Interviewer: The target is a tetracyclin repressor domain-containing protein from Desulfonema.

Target sequence: MDDLTDYLKTSISNVEDVESRMRAAVHSHVRFHLERQKENFIANSELRGLTSEHYKEIVKKRNEYELIFQGIIQEGNNKKVFSKGDVKILSYAILTLCTAGASWFKTSGRLTADEVAVIYENFILSGLKQGKI

Starting minibinder: HSEIDEFFMIDLMQVQFDADKIIDELRKMEDDEEERKELIRLLKKMVGVVINFFREAIAKLGDDDEDERMQLEAFMQVLEDLYDRLDELS

In silico complex, binder last:
């Protein structure tokens, strides 16, 4: 989780345009999940013996990650780039759909990680902007 | 094998947790009924699109892909439940 948060922060740093920043955030989220599944099988051998206490720690660190998405949505709402909507609900929706979406790709095998990420970028931004059109 | 199952379970728990949060926050919006209805309409549309991605992926699986099918169906079931819960609130 800390690695994902750091990866995301690096990817969105210096991206001034709020729409482009959301694209970068979604792209990073999808790519990280797809690539991490390939790289982290050895690291998970230690998780096999872990209690629910480590799961609770992972969930706690998720708060910082959620706030990054909420911040981008709030900025887009304030600048009227995104349609108005509840910042928390839309943040949870993005995280729900993008995390689940990364899971189906690994079993498809047909698309690259970048191609999947672009699909979700376009889909998420269409949803966020739909109320303006 | 079991390590892959653990990542799958963690991701599935996160998706279920976020889906429950969506519903919890929508229930708090009872005083903003018009905004809530518009948000539910949008969410159902977005969730439906991703459900269709899962259906297409599952339809392409062969008989040798039982573990993959079970994982995809588990995620799709969470999303279908979310869709039904959104419909119930609308």
């Amino acid at each position: 989780m800390d690695d994902l948060t750091d990866y995301l922060k690096t990817s969105i740093s210096n991206v001034e345009d709020v729409e482009s920043r959301m694209r970068a955030a979604v792209h990073s989220h999808v790519r990280f999940h797809l690539e991490r599944q390939k790289e982290n099988f050895i690291a998970n051998s230690e998780l096999r013996g872990l209690t629910s206490e480590h799961y609770k720690e992972i969930v706690k660190k998720r708060n910082e990650y959620e706030l990054i998405f909420q911040g981008i949505i709030q900025e887009g709402n304030n600048k009227k780039v995104f349609s108005k909507g509840d910042v928390k609900i839309l943040s949870y929706a993005i995280l729900t759909l993008c995390t689940a979406g990364a899971s189906w790709f690994k079993t498809s095998g047909r698309l690259t990680a970048d191609e999947v990420a672009v699909i979700y970028e376009n889909f998420i931004l269409s949803g966020l902007k739909q109320g303006k059109i | 094998h079991s390590e892959i199952d653990e990542f799958f379970m963690i991701d599935l728990m996160q998706v279920q947790f976020d889906a429950d949060k969506i519903i919890d926050e929508l229930r708090k919006m009872e005083d903003d009924e018009e905004e809530r209805k518009e948000l539910i309409r949008l969410l159902k549309k977005m969730v439906g699109v991703v459900i269709n991605f899962f259906r297409e992926a599952i339809a392409k699986l062969g008989d040798d892909d039982e573990d993959e099918r079970m994982q995809l169906e588990a995620f799709m079931q969470v999303l279908e439940d979310l869709y039904d819960r959104l419909d119930e609130l609308s």

Designer: All structures and binding changes here come from computational prediction, not measurement.

Interviewer: In the binder's first helix, F7 lies against target N40 and N44. Does F7→N give better predicted affinity?

Designer: Yes, better predicted affinity, making this the incumbent. N7 rests against target R36, while binder E3 and E6 pick up target F41 and I42. A small polar side chain may suit this polar patch better than a ring, letting the neighbouring residues settle.

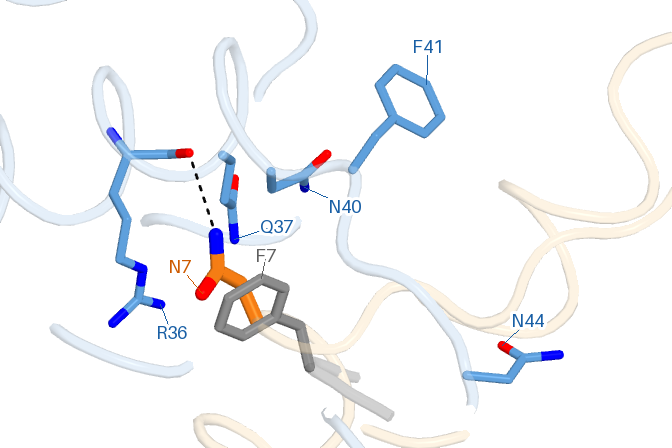
F7→N near target R36, N40 and N44, with the old side chain gray, the new one orange and target residues blue. Throughout, dashed lines are the polar contacts of just the one model drawn; the description keeps to bonds found in a majority of the models.

Interviewer: Binder Q14 hydrogen-bonds to target R62, and binder V50 touches target L97 and F123. Would Q14→Y with V50→Y tighten or loosen the modelled grip?

Designer: Loosen it, so both are dropped. Y14 reaches target M1, I58 and R62 but loses the hydrogen bond. Y50 adds target G101 and Y120, while binder F53 loses Y120. The rings may displace useful packing, though either could be responsible.

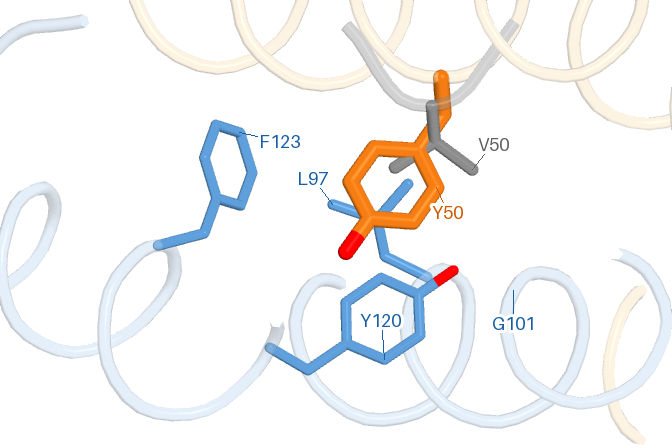
V50→Y among target L97, G101, Y120 and F123.

Interviewer: Binder K21 forms a salt bridge with target E66, hydrogen-bonds to N63 and touches Y92. Briefly: K21→Y and predicted binding?

Designer: Impairs it greatly. Y21 keeps target Y92 and hydrogen-bonds to K88, but gives up E66 and N63. A neutral ring probably cannot replace a positive charge beside that acidic residue.

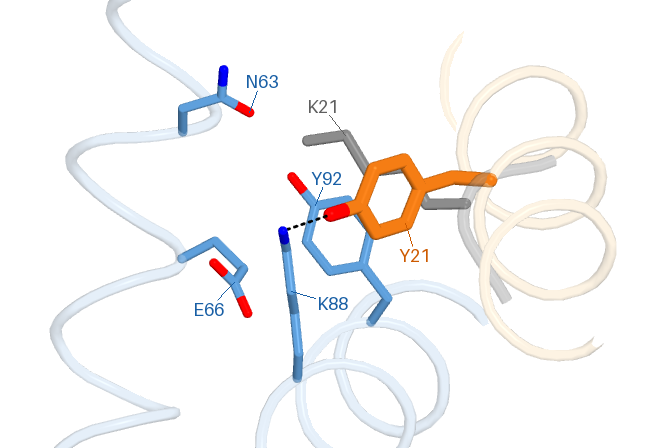
K21→Y with target N63, E66, K88 and Y92.

Interviewer: Binder D18 pairs with target R62 but sits near the like-charged E66. In the third helix, F75 covers target A100 and S103. Does D18→S with F75→M cost any predicted binding?

Designer: No cost; predicted binding holds, and the incumbent stays. S18 hydrogen-bonds to target T96, and M75 keeps A100. Losing a repulsion may offset losing a salt bridge, while methionine preserves some hydrophobic cover.

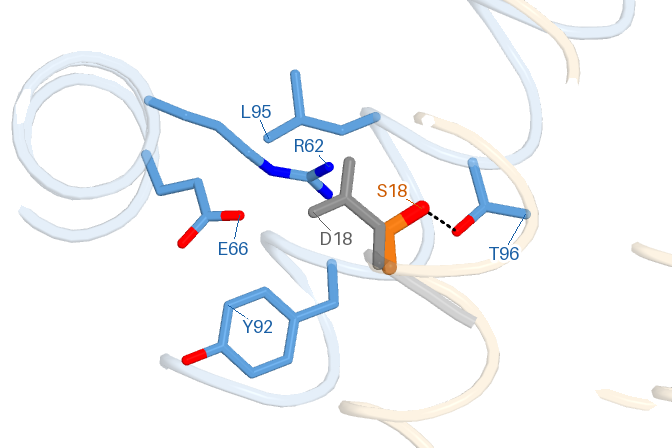
D18→S beside target R62, E66 and T96.

Interviewer: Binder E6 touches target I42. With E6→S, would you expect a stronger or weaker binder?

Designer: Neither; the prediction is comparable, so E6 stays. S6 keeps target I42 and hydrogen-bonds to the backbone of N40, but binder K21 loses its bond to target N63. The gains and losses may cancel.

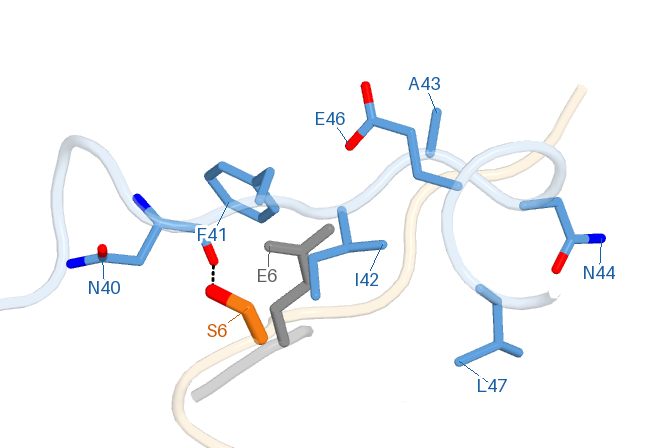
E6→S alongside target N40, F41 and I42.

Interviewer: Now take E6→D with F75→L, where the incumbent meets target I42 and the A100 and S103 patch. Before I order them, are they predicted to hurt binding?

Designer: Yes, predicted binding suffers. D6 finds no lasting partner, and L75 only grazes target A100 and S103. Both replacements are shorter and may simply fall short of the surface.

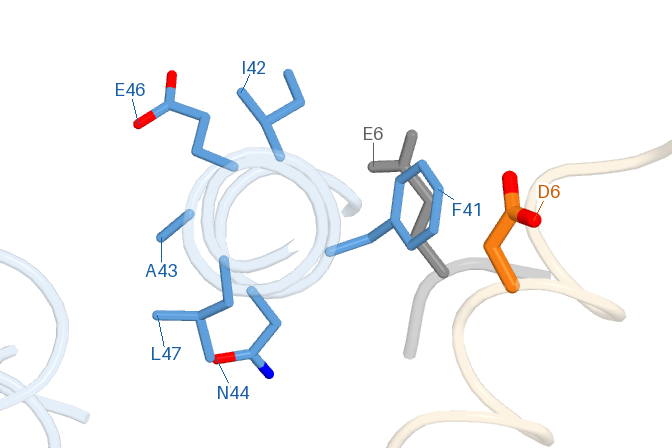
E6→D near target F41, I42 and A43.

Interviewer: Binder D11 forms a salt bridge with target R36 and touches T99. In the second helix, K60 sits near the like-charged target R110. Does D11→K with K60→L improve on the incumbent's predicted affinity?

Designer: No, poorer predicted affinity. K11 merely brushes target H33, Q37 and S103, and L60 makes no stable contact. Binder N7 also loses target R36. Reversing the charge beside that arginine probably outweighs any relief near R110, although the substitutions aren't separated.

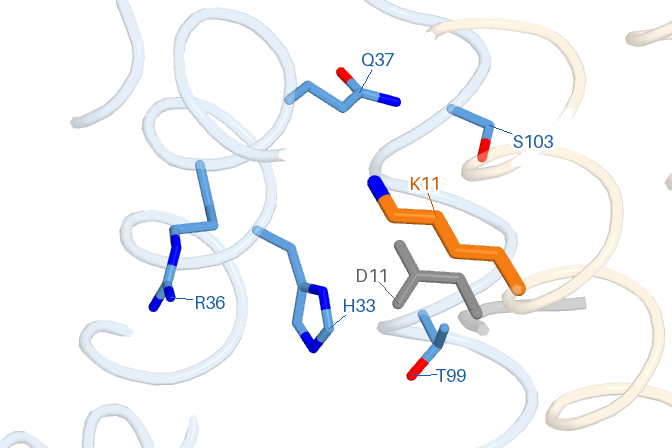
D11→K near target H33, R36, T99 and S103.

Interviewer: Back to binder F75, over target A100 and S103. Would F75→K alone tighten or loosen the modelled grip?

Designer: Loosen it considerably. K75 hydrogen-bonds to target S103 but leaves A100, and several first-helix contacts disappear. One hydrogen bond seems poor compensation for replacing hydrophobic cover with a charge that prefers water.

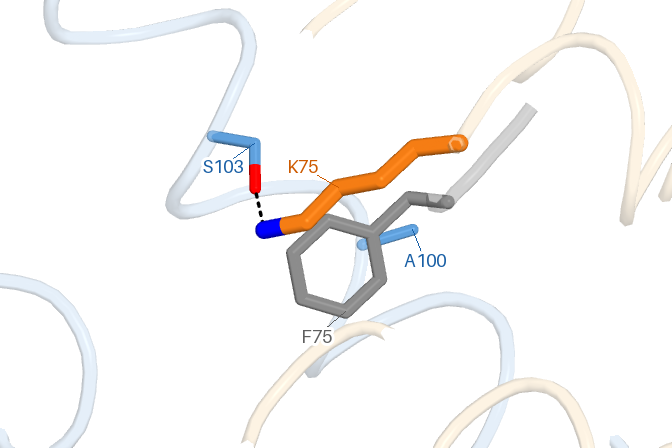
F75→K beside target A100 and S103.

Interviewer: Binder F54, in the second helix, rests on target A100 and W104. Briefly: F54→T and predicted binding?

Designer: No real effect, so F54 stays. T54 hardly reaches target W104, while binder L43 gains target I89. The contacts don't clearly explain why losing the ring is tolerated.

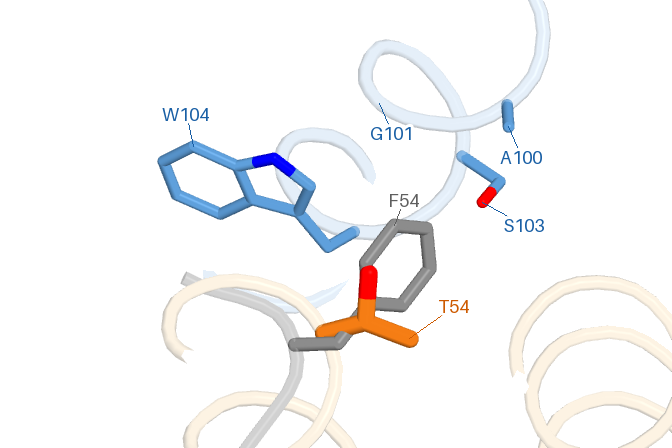
F54→T facing target A100 and W104.

Interviewer: Binder D18 still lies between target R62 and E66, and binder A57 touches target W104. Does D18→K with A57→L cost anything in the prediction?

Designer: No, it gains predicted binding, and both substitutions join the incumbent. K18 forms a salt bridge with target E66 and lies against L95, while L57 rests on W104. Elsewhere, binder D11 gains a hydrogen bond to target S103, though binder Q14 and K21 lose theirs. Turning repulsion into attraction could help, as could more hydrophobic surface against the tryptophan, but neither substitution is isolated.

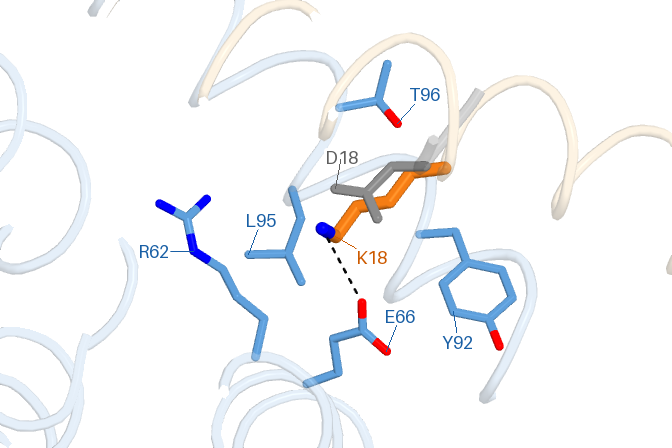
D18→K among target R62, E66 and L95.

Interviewer: Binder Q14 now leans on target R62, and L79, in the third helix, on target L97. With Q14→F and L79→D, would you expect a stronger or weaker binder?

Designer: Much weaker, by prediction. F14 shifts to target L95 and T99, D79 scarcely meets T96 and L97, and binder D11 loses target S103. An acid facing a leucine is a plausible cause, though the new ring may contribute.

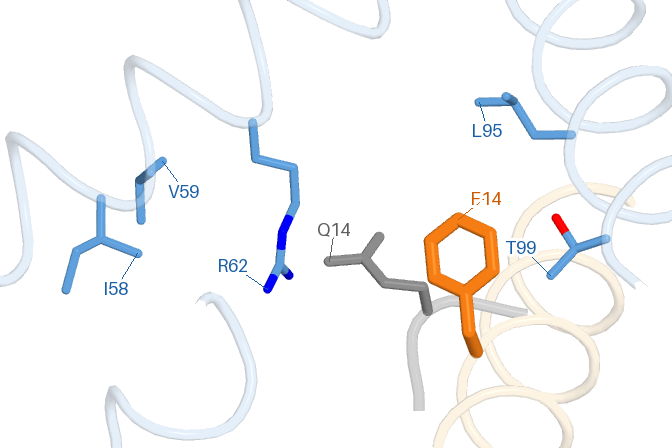
Q14→F near target R62, L95 and T99.

Interviewer: Binder E3, in the opening strand, just brushes target F41 and I42, and binder M9 brushes target L47. Before E3→W with M9→R goes on the order sheet, is it expected to hurt binding?

Designer: Yes, predicted binding suffers badly. W3 lies against target Q37, K38 and F41, while R9 has no consistent partner. Further away, binder K18, M46 and F75 lose packing on target E66, F123 and W104 respectively. That suggests the binder shifts, though the contacts don't show which substitution is responsible.

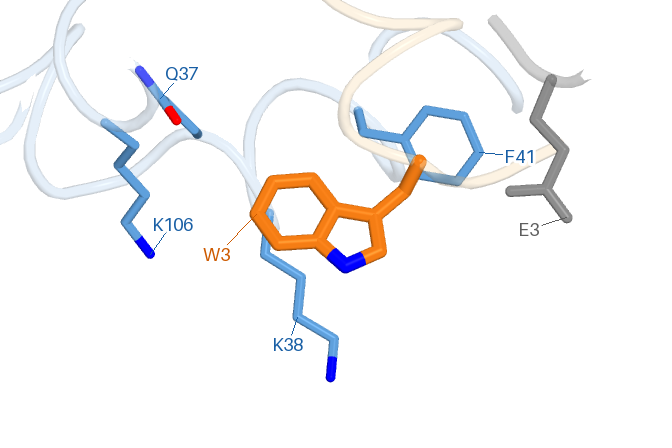
E3→W near target Q37, K38 and F41, with the old binder laid onto the new pose.

Interviewer: Binder D5 grazes target N40 and F41, and F54 now covers target A100, G101 and W104. Does D5→S with F54→T beat the incumbent's predicted affinity?

Designer: No, poorer predicted affinity. S5 meets target F41, but T54 retains only a faint touch on W104, and binder L79 loses target L97. F54→T alone is neutral on the earlier incumbent, so either D5→S costs something or the ring matters more in this version.

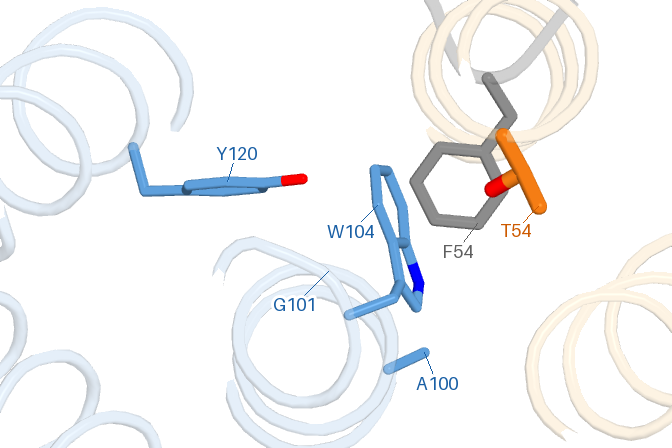
F54→T opposite target A100, G101 and W104.

Interviewer: Binder N7 sits against target R36. Would N7→Y tighten or loosen the modelled grip?

Designer: Loosen it. Y7 keeps target R36 and adds A43, so lost contacts don't explain this. With both phenylalanine and tyrosine trailing asparagine, I infer that a bulky ring fits this spot poorly.

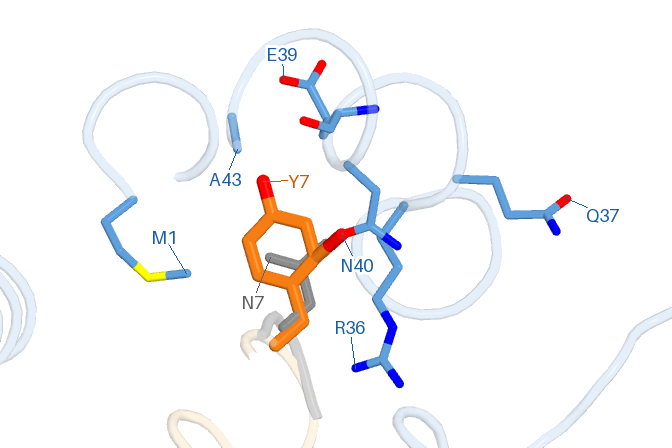
N7→Y beside target R36, N40 and A43.

Interviewer: Binder I4 makes a backbone hydrogen bond with target I42 and touches N44. In the second helix, L42 lies on target G127 and G131. Briefly: I4→L with L42→F and predicted binding?

Designer: Impairs it. L4 loses the backbone pairing and only skims target Q37. F42 adds target L90 and I133, but binder L39 loses L90. Isoleucine's beta-branching may favor the strand, and the ring may crowd its neighbour; either could account for the decline.

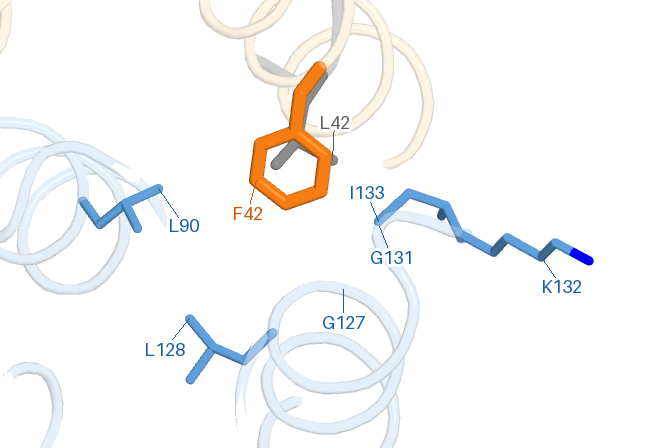
L42→F among target L90, G127, G131 and I133.

Interviewer: Binder K18 pairs with target E66 and touches L95, and binder L79 meets target L97. Does K18→S with L79→T cost any predicted binding?

Designer: Yes, much predicted binding is lost. S18 hydrogen-bonds to target R62 and touches T96, but the salt bridge is gone. T79 hardly reaches target L97 and A100. Losing the charge pair and the hydrophobic contact could both matter.

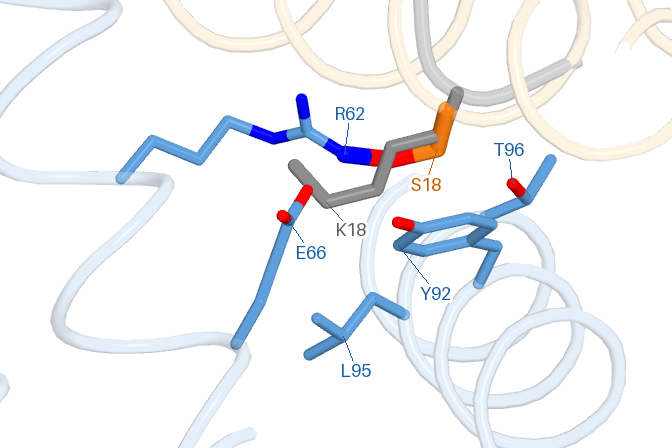
K18→S near target R62, E66 and T96.

Interviewer: Which design comes out best overall?

Designer: The incumbent carrying F7→N, D18→K and A57→L. Its predicted binding is far better than the starting design's, and its interface is modelled with confidence.

Final sequence: HSEIDENFMIDLMQVQFKADKIIDELRKMEDDEEERKELIRLLKKMVGVVINFFRELIAKLGDDDEDERMQLEAFMQVLEDLYDRLDELS

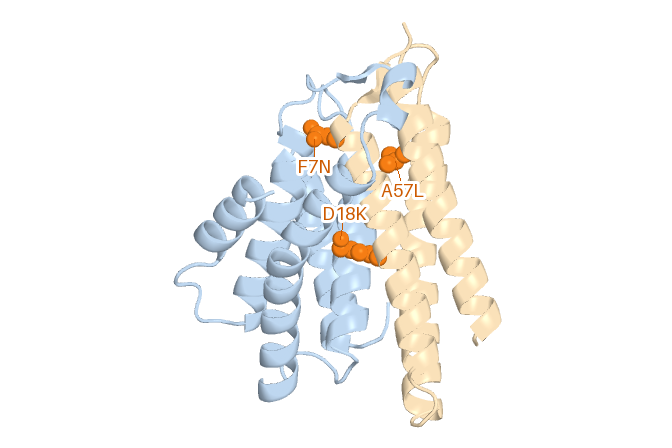
The final complex, with the target pale blue, the binder pale orange and the side chains that differ from the start as orange spheres.

Interviewer: What does this target want from a binder?

Designer: The predictions favor a broad hydrophobic face with well-placed charges beside it. Binder I22, L26, L39 and L43 cover the patch formed by target I89, L90, Y92 and A93. Binder M46, V50 and L79 meet target L97, and F54, L57, L72 and F75 gather around target W104. Position 75 appears to need a large nonpolar side chain, while 54 can be more forgiving.

Along the first helix, they favor a small polar residue at 7 and an acid at 11, both facing target R36, and lysines at 18 and 21, near target E66 and Y92. Isoleucine at 4 keeps the backbone pairing with target I42.

They argue against rings at binder positions 7 and 21 and lysine at 75. Polar residues at 79 and rings at 14 also fare poorly, though only as parts of paired substitutions. Extra contacts from a larger side chain are not enough: in these predictions they often come with the loss of a charge pair, a hydrogen bond or a neighbour's packing.